A phenylalanine near the C-terminus stood out in the binding site on this target, a DUF2089 domain-containing protein from Clostridiaceae. Its ring belonged to a leucine-rich helical surface bordered by charged side chains. All structures and binding effects described here are predictions, and none of the binders was made or tested.

Target sequence: MGVELIHKCPVCDSELIVQRLKCTKCNTVIENEFFFDKFMTMNKEELKFIAIFLKCRGSIKDVEKVLGISYPTVRNKLDKIAKKLEPDAITSNKKDSSDNSTDVLKILKELEDGIIDFSTALKEIK

Starting minibinder, 82 residues: SPISPRDRFIIRMMIELLEILINEEDPSEEELDAIEEKINILDEMAKDKDLDPIFKEIIKIAIPKLKELLKKKRIKLALKLQ

Backbone model:
């Protein structure tokens, strides 16, 4: 079936473009500089969440029931997806967006400074 | 619970490694080897049964992130040496 589409360069973490598309039936090749739709940067789990959110017509309580997750978890997932769909402007997300390495660094600094304890740090790291 | 001097040292070590590996600057091959050795030391320290179990889980989350970042830096270095 192929591999999951990547959208970030594994070397420099910059956005990729698509230059070549191939029809699976007639083998026609179309070459251009195609940009990823913002929805194409979402993984399967994010797309499933969006589908359920739309099925529930935006009812967070219904999403909680369907997915069996807490309100804060639903809200966090929604906020992350909404940030991906925002217009260009200032995407001030750090380059390490996919693995949240910058978030881990921030959490560890707060732990070192005594602002948070181990339990709070673990909750936020996850 | 208060952070012990040992725990503070481990936290400081993780912070330093993350800062180096997140930075846009490219470490040398020798520096990357030293970073990898330090990550291995962290991995061994996480096995100490006297550590707070919650702190152990924090370290277990941080180590794979450090390894992934190191791998990206090694790939970038390998491409420059062509």
């Amino acid at each position: 079936m192929g591999v999951e589409l990547i959208h970030k360069c594994p070397v420099c973490d910059s956005e990729l473009i698509v230059q070549r598309l191939k029809c699976t039936k007639c083998n026609t090749v179309i070459e251009n500089e195609f940009f990823f739709d913002k929805f194409m940067t979402m993984n399967k789990e994010e797309l499933k969440f969006i589908a359920i959110f739309l099925k529930c017509r935006g009812s967070i309580k219904d999403v909680e029931k369907v997915l069996g997750i807490s309100y804060p978890t639903v809200r966090n997932k929604l906020d992350k997806i909404a940030k991906k769909l925002e217009p260009d402007a200032i995407t001030s997300n750090k380059k390490d967006s996919s693995d949240n390495s910058t978030d881990v660094l921030k959490i560890l600094k707060e732990l070192e400074d005594g602002i948070i304890d181990f339990s709070t740090a673990l909750k936020e790291i996850k | 619970s208060p952070i012990s001097p040992r725990d503070r040292f481990i936290i400081r070590m993780m912070i330093e490694l993350l800062e180096i590996l997140i930075n846009e600057e490219d470490p040398s091959e020798e520096e990357l080897d030293a970073i990898e050795e330090k990550i291995n030391i962290l991995d061994e320290m996480a096995k100490d049964k006297d550590l707070d179990p919650i702190f152990k889980e924090i370290i277990k989350i941080a180590i794979p992130k450090l390894k992934e970042l190191l791998k990206k830096k090694r790939i970038k270095l390998a491409l420059k040496l062509q």

That phenylalanine, target Phe118, was surrounded by binder Asp7, Asp52, Ile54, Phe55 and Ile58. Binder helix 1 laid Ile11, Met14, Ile15, Leu18 and Ile22 along the target helix bearing Leu105, Leu108 and Leu111. Alongside, binder Arg12 and Glu19 formed salt bridges with target Glu112 and Lys109, respectively. All substitutions below are in the binder, and each variant was compared with its parent, the best design up to that point.

## Variant 1: positions 8, 55 and 79

Arg8→Tyr, Phe55→Ile and Leu79→Met were predicted to be strongly deleterious. In the parent, Arg8 hydrogen-bonded to the backbone of target Glu112, Phe55 lay against target Phe118, and Leu79 touched target Val11. The variant could not be placed reliably, so lost hydrogen bonding and aromatic packing are only possible causes.

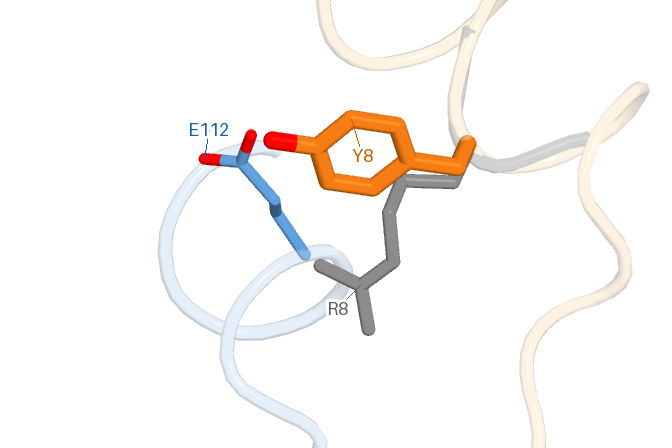
Arg8→Tyr overlaid on the parent's pose near target Glu112, with the old side chain gray, the new one orange and the target blue. Each close-up shows one of several predicted models, with close polar atoms joined by dashes; the text goes by what most predictions agree on, which may be fewer bonds.

## Variant 2: positions 54, 57 and 58

With Ile54→Met, Glu57→Arg and Ile58→Gly in helix 3, the modelled interface deteriorated sharply. The original residues all contacted target Leu122, and the isoleucines also met target Phe118. No dependable arrangement emerged. Glycine is a reasonable suspect, since it removes the side chain and favors helices poorly.

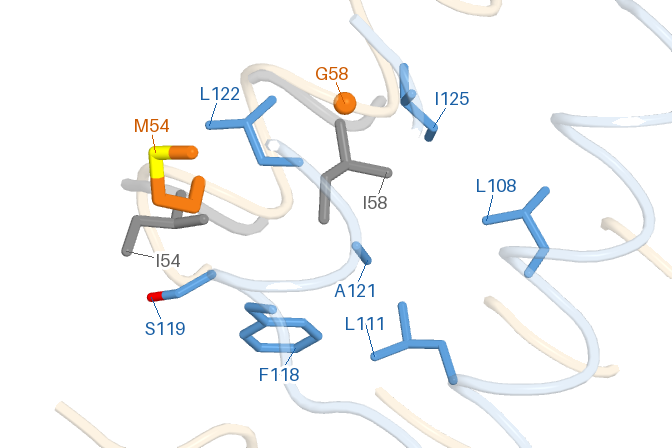
Ile54→Met and Ile58→Gly overlaid on the parent's pose, facing target residues including Phe118 and Leu122.

## Variant 3: positions 19, 55 and 57

Glu19→Leu, Phe55→Glu and Glu57→Gln were predicted to diminish binding greatly, leaving the binder's position uncertain. Leucine could not reproduce Glu19's salt bridge to target Lys109, and glutamate at 55 would put a charge beside the ring of target Phe118. Either seems more costly than glutamine next to target Leu122.

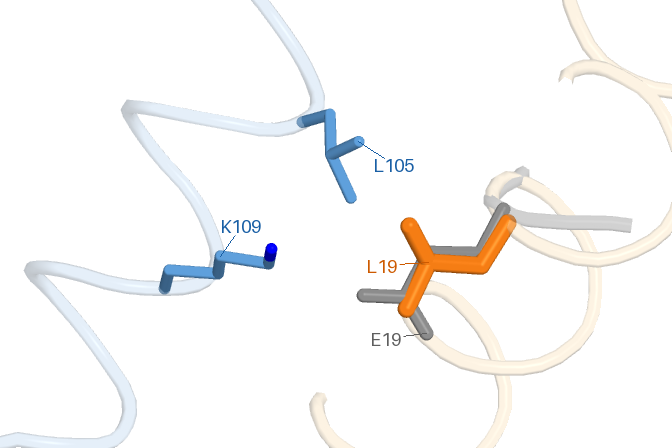
Glu19→Leu overlaid on the parent's pose beside target Leu105 and Lys109.

## Variant 4: positions 24, 55 and 68

The combination of Glu24→Asp, Phe55→Met and Glu68→His was predicted to destabilize the complex. Met55 still reached target Phe118, but binder Ile58 no longer did. Loop position 24 lost a marginal contact with target Lys95, and position 68 had no stable partner before or after. An aromatic ring at 55 may help organize the neighboring side chains in a way that flexible methionine does not.

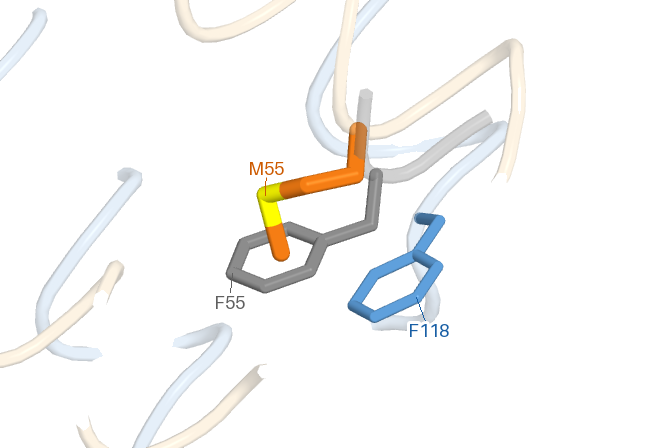
Phe55→Met next to target Phe118.

## Variant 5: positions 11, 58 and 68

Ile11→Trp, Ile58→Trp and Glu68→His made the modelled interface deteriorate severely, with no credible binding geometry. Ile11 had fitted against target Leu111 and Glu112, and Ile58 against target Phe118 and Leu122. Tryptophan may simply be too bulky for one or both sites.

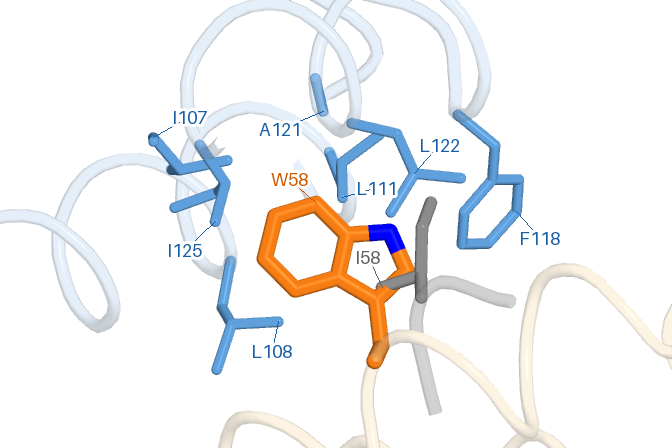
Ile58→Trp among target residues including Leu108, Phe118 and Leu122.

## Variant 6: positions 3, 54, 71 and 82

Ile3→Leu, Ile54→Met, Lys71→Phe and Gln82→Asn were predicted to boost binding, and this variant became the parent. The binder shifted on the target. Position 3, in the N-terminal loop, moved from target Leu111 to Glu112 and Phe118, while Met54 kept isoleucine's contacts with target Phe118, Ser119 and Leu122.

Previously unengaged positions reached another region. Phe71 in helix 3 nestled against target Phe39, Ile50 and Leu54, a nonpolar patch better suited to a ring than to lysine. Terminal Asn82 hydrogen-bonded to target Tyr71 and made a backbone hydrogen bond with target Arg75. Elsewhere, binder Ile22 gained target Thr102 and binder Ile58 gained target Ala121, although binder Asp7 left target Phe118. The benefit cannot be assigned to any one substitution.

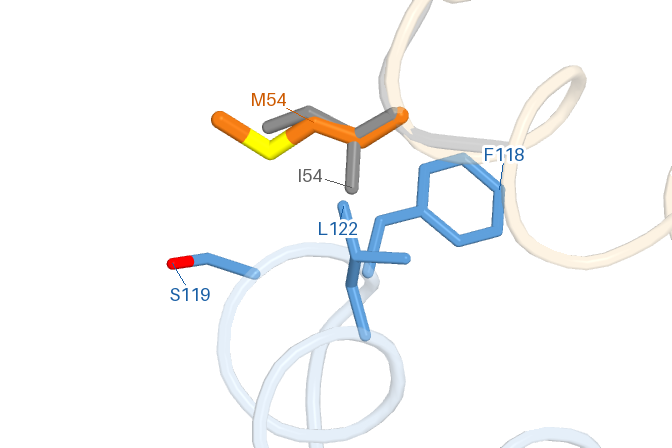
Ile54→Met with target Phe118, Ser119 and Leu122, the old binder superimposed on the new pose.

## Variant 7: positions 11, 18 and 69

Ile11→Leu, Leu18→Ile and Leu69→Ala were predicted to be deleterious. Leu11 added a contact with target Leu108, but Ile18 no longer reached target Val104, and the short Ala69 lost target Ser101. Binder Ile22 also parted from target Thr102. Looser packing at this end of the target helix may have outweighed the gain.

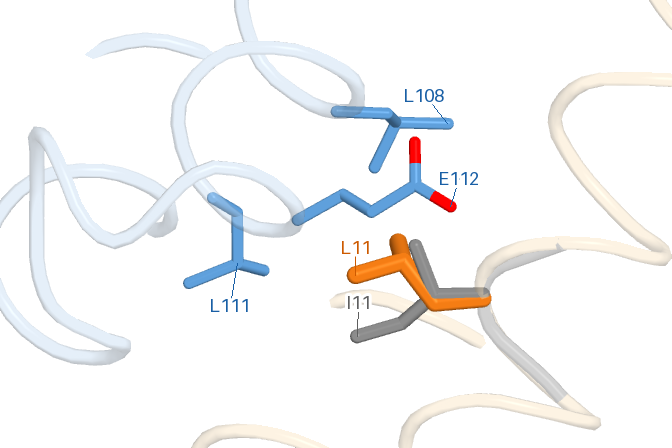
Ile11→Leu with target Leu108, Leu111 and Glu112, the old binder superimposed on the new pose.

## Variant 8: positions 8, 15, 33 and 74

Together, Arg8→His, Ile15→Leu, Asp33→Tyr and Arg74→Val were predicted to destabilize the complex substantially. His8 still hydrogen-bonded to target Glu112, but Leu15 lost target Leu105. In helix 2, position 33 exchanged a salt bridge to target Arg57 for contacts with target Lys61, Glu64 and Tyr71, while Val74 met target Ile60 and Arg75. The binder moved, and its Phe71 left target Phe39 and Ile50. The new contacts apparently did not compensate for those lost.

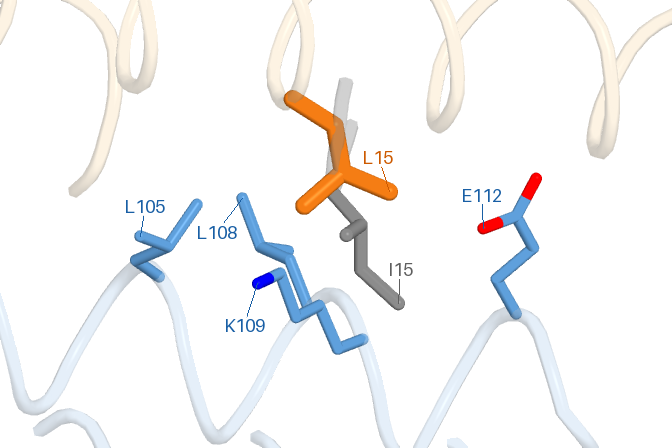
Ile15→Leu amid target Leu105, Leu108, Lys109 and Glu112.

## Variant 9: positions 15, 69 and 74

After Ile15→Gln, Leu69→Ile and Arg74→His, the modelled interface deteriorated greatly. Gln15 kept most of isoleucine's neighbors and hydrogen-bonded to target Glu112 and the backbone of target Leu108. Ile69 only grazed target Ser101, His74 had no lasting partner, and the binder shifted. Burying an amide costs its interactions with water, which new hydrogen bonds may not repay. Since the leucine variant also fared badly, isoleucine's shape may matter at 15 as well.

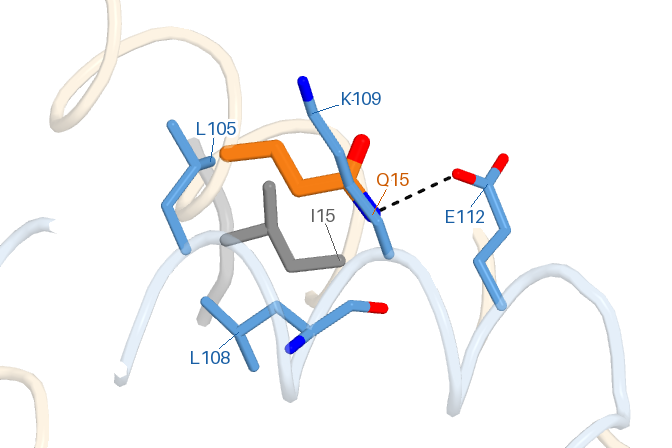
Ile15→Gln facing target Leu105, Leu108, Lys109 and Glu112.

## Variant 10: positions 14, 18, 19 and 65

Met14→Arg, Leu18→Lys, Glu19→Gly and Lys65→Met were predicted to diminish binding drastically, and no trustworthy placement was found. In the parent's geometry, the new positive charges would face target Leu108, Val104 and Leu105, an unfavorable setting for them. Glycine would also remove the salt bridge to target Lys109, and methionine could not replace Lys65's hydrogen bond to the backbone of target Ser97.

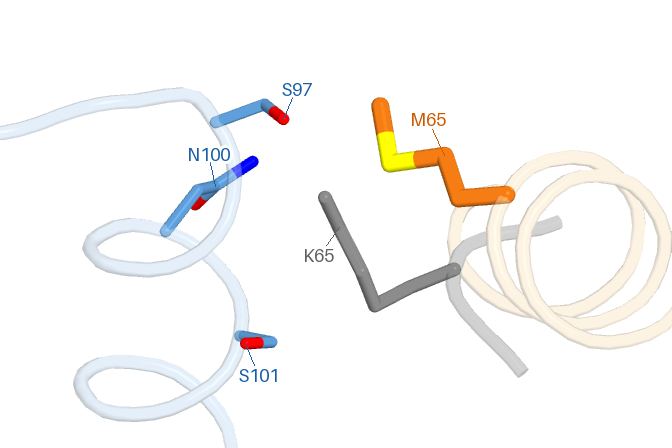
Lys65→Met overlaid on the parent's pose near target Ser97, Asn100 and Ser101.

## Variant 11: positions 8, 12 and 68

For Arg8→Leu, Arg12→Leu and Glu68→Ala, the predicted effect was highly deleterious. The helix 1 arginines had held target Glu112, Arg8 through its backbone and Arg12 through a salt bridge. Leu12 still lay against that glutamate and Leu8 brushed it, while Ala68 scarcely reached target Phe39. Leaving an acidic residue without its polar partners is the likeliest explanation.

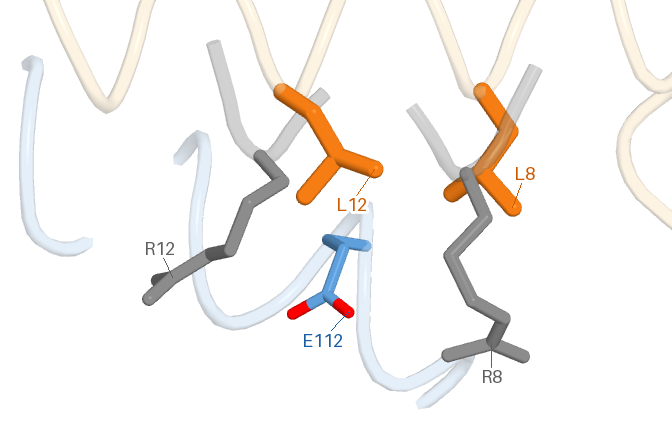
Arg12→Leu and Arg8→Leu around target Glu112.

## Variant 12: positions 18, 71 and 79

Leu18→Val, Phe71→Ile and Leu79→Met were predicted to diminish binding. Val18 retained target Leu105 but lost Val104, and Ile71 left the target's Phe39 patch, merely skimming target Leu85. Met79 rested on target Arg75, without the parent's backbone hydrogen bond there or its contacts with target Leu78 and Asp79. The smaller side chains at 18 and 71 may have filled the interface less well.

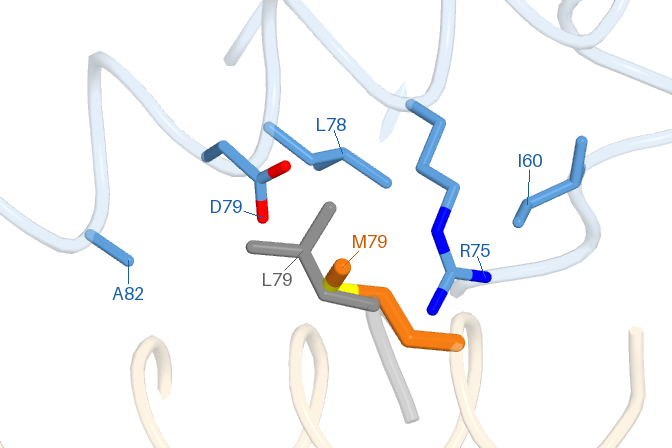
Leu79→Met near target residues including Arg75, Leu78 and Asp79.

## Variant 13: positions 6, 71 and 82

Arg6→Gln, Phe71→Met and Asn82→Gln were predicted to be roughly neutral, so the parent was kept. Position 6 remained unengaged. Met71 held target Phe39 and Leu54 but not Ile50, and Gln82 lost the hydrogen bonds to target Tyr71 and Arg75. Those terminal bonds may therefore contribute little, although binder Asp7's return to target Phe118 could have offset their loss.

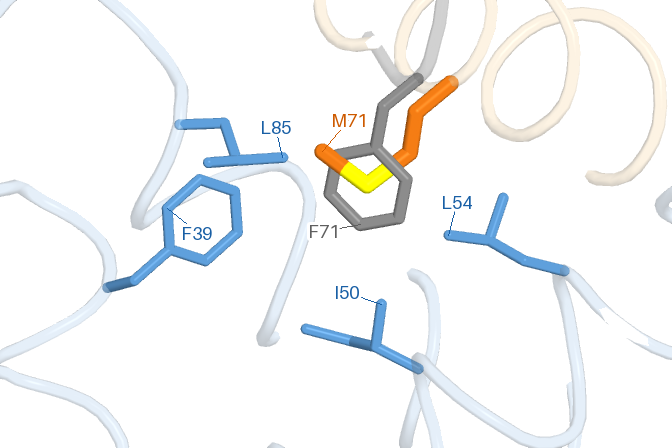
Phe71→Met with target Phe39, Ile50, Leu54 and Leu85.

## Variant 14: positions 24, 25, 52 and 80

Glu24→Lys, Glu25→Pro, Asp52→Asn and Lys80→Arg left predicted binding about unchanged and were not carried forward. Loop positions 24 and 25 made no persistent contacts, and Asn52 met target Phe118 as aspartate had. Arg80 gained a salt bridge to target Asp79 but also approached the positive target Arg75, effects that may have cancelled. Binder Phe71 traded its nonpolar patch for target Arg57, suggesting that the patch was not essential.

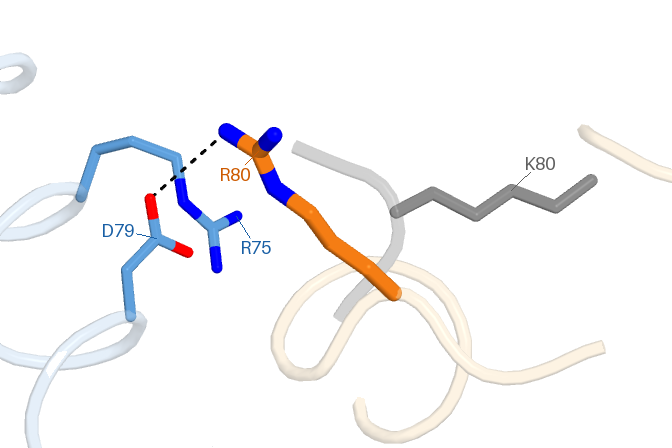
Lys80→Arg with target Arg75 and Asp79, the old binder superimposed on the new pose.

## Variant 15: positions 12, 22, 68 and 71

With Arg12→Gln, Ile22→Ala, Glu68→His and Phe71→Leu, the modelled interface deteriorated. Gln12 replaced the salt bridge to target Glu112 with a hydrogen bond. Ala22 lost isoleucine's hold on target Ser101, Thr102 and Leu105, and binder Leu69 also left target Ser101. Leu71 still found target Ile50, Phe53 and Leu54, and His68 only brushed target Leu85, so the helix 1 substitutions seem the likelier causes.

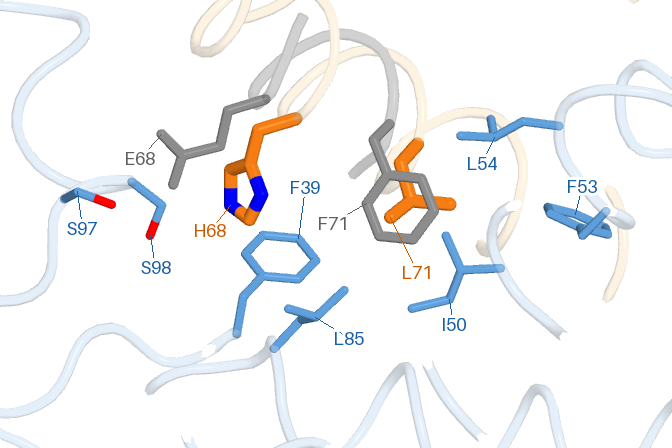
Phe71→Leu and Glu68→His near target residues including Ile50, Phe53, Leu54 and Leu85.

## Variant 16: positions 69, 74 and 79

Leu69→Phe, Arg74→Glu and Leu79→Ala, all in helix 3, were predicted to destabilize the complex severely. Phe69 stayed against target Ser101. Glu74 removed a like-charge approach to target Arg57 but formed no salt bridge, and Ala79 lost target Arg75, Leu78 and Asp79. The binder shifted, perhaps because of added bulk at 69 or reduced anchoring at 79.

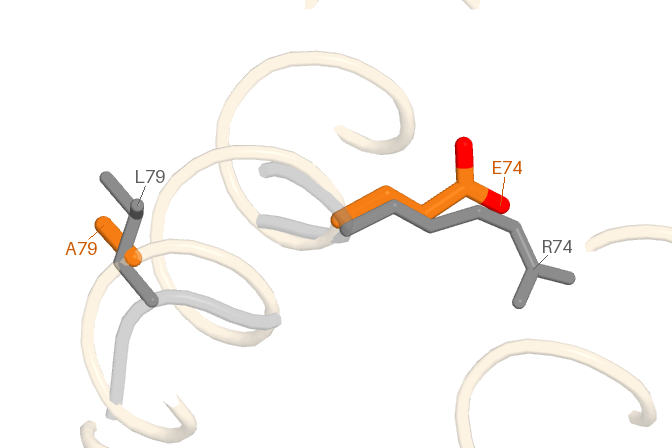
Leu79→Ala and Arg74→Glu, the old binder superimposed on the new pose, with no target residue near enough to draw.

## Variant 17: positions 26, 29 and 64

Asp26→Tyr, Glu29→Gln and Pro64→Asp were predicted to be beneficial, making this the new parent. None of the new side chains consistently touched the target, and of the old ones only Glu29 in helix 2 had grazed target Arg57. Binder Leu18 even lost target Val104, and binder Leu79 lost target Leu78 and Asp79. The contacts thus do not explain the gain. Removing a proline from within helix 3 may have helped, but that substitution was not isolated.

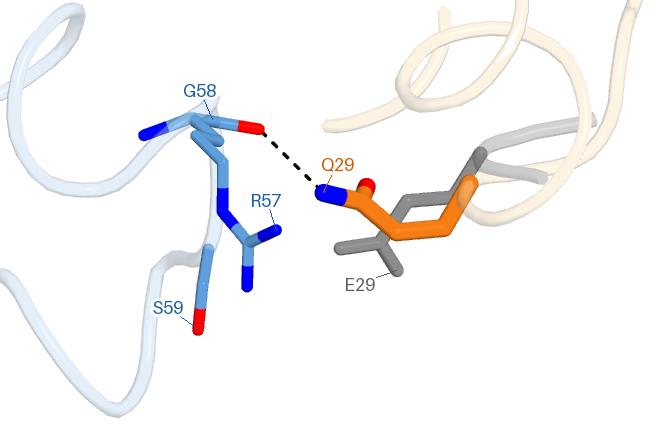
Glu29→Gln near target Arg57, Gly58 and Ser59.

## Variant 18: positions 11, 14, 65 and 78

Ile11→Tyr, Met14→Ile, Lys65→Tyr and Ala78→Gln were predicted to diminish binding sharply, with no convincing complex. In the parent, Ile11 met target Leu111 and Glu112, Met14 met target Leu108, and Lys65 hydrogen-bonded to target Asn100, while Ala78 had no regular partner. Crowding at 11 would fit the earlier tryptophan result, though losing the lysine could also matter.

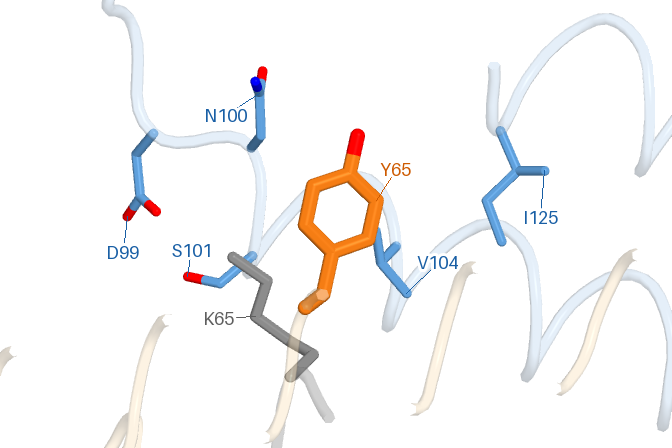
Lys65→Tyr near target residues including Asn100, Ser101 and Val104.

## What the predictions favor

The best design overall was variant 17, carrying Ile3→Leu, Ile54→Met, Lys71→Phe and Gln82→Asn from variant 6, plus Asp26→Tyr, Glu29→Gln and Pro64→Asp. It was predicted to bind better than the starting design, with moderate confidence in its interface.

Final sequence: SPLSPRDRFIIRMMIELLEILINEEYPSQEELDAIEEKINILDEMAKDKDLDPMFKEIIKIAIDKLKELLFKKRIKLALKLN

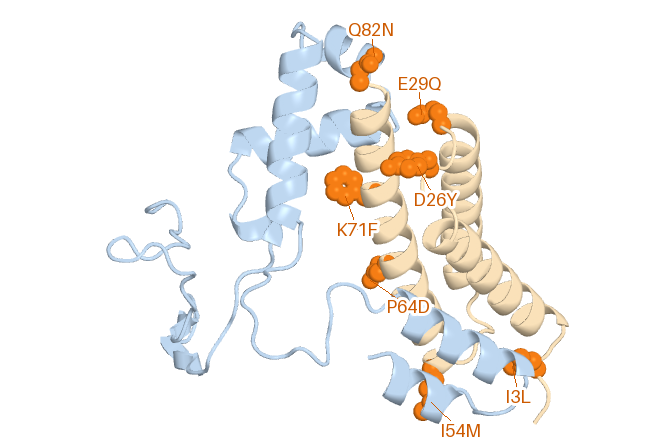
The final complex, with the target pale blue, the binder pale orange and side chains that differ from the start as orange spheres.

Because substitutions always came in groups, preferences at single positions are inferences. The predictions favor a stripe of medium-sized nonpolar residues on binder helix 1 (Ile11, Met14, Ile15, Leu18 and Ile22) along the target helix from Ser101 to Glu112. On helix 3, they favor Phe55, Ile58 and methionine or isoleucine at 54 over the target's Phe118 and Leu122 surface, with Leu69 beside target Ser101. At the edges they favor polar partners: binder Arg8 and Arg12 for target Glu112, binder Glu19 for target Lys109, and binder Lys65 near target Asn100. Binder positions 71 and 82 appear more flexible in their requirements and were not among the final design's main contacts.

The predictions argue against charged or polar residues within the nonpolar core, large aromatics at binder positions 11 and 58, smaller side chains at 18, 22, 58 and 69, and loss of the arginines that engage target Glu112.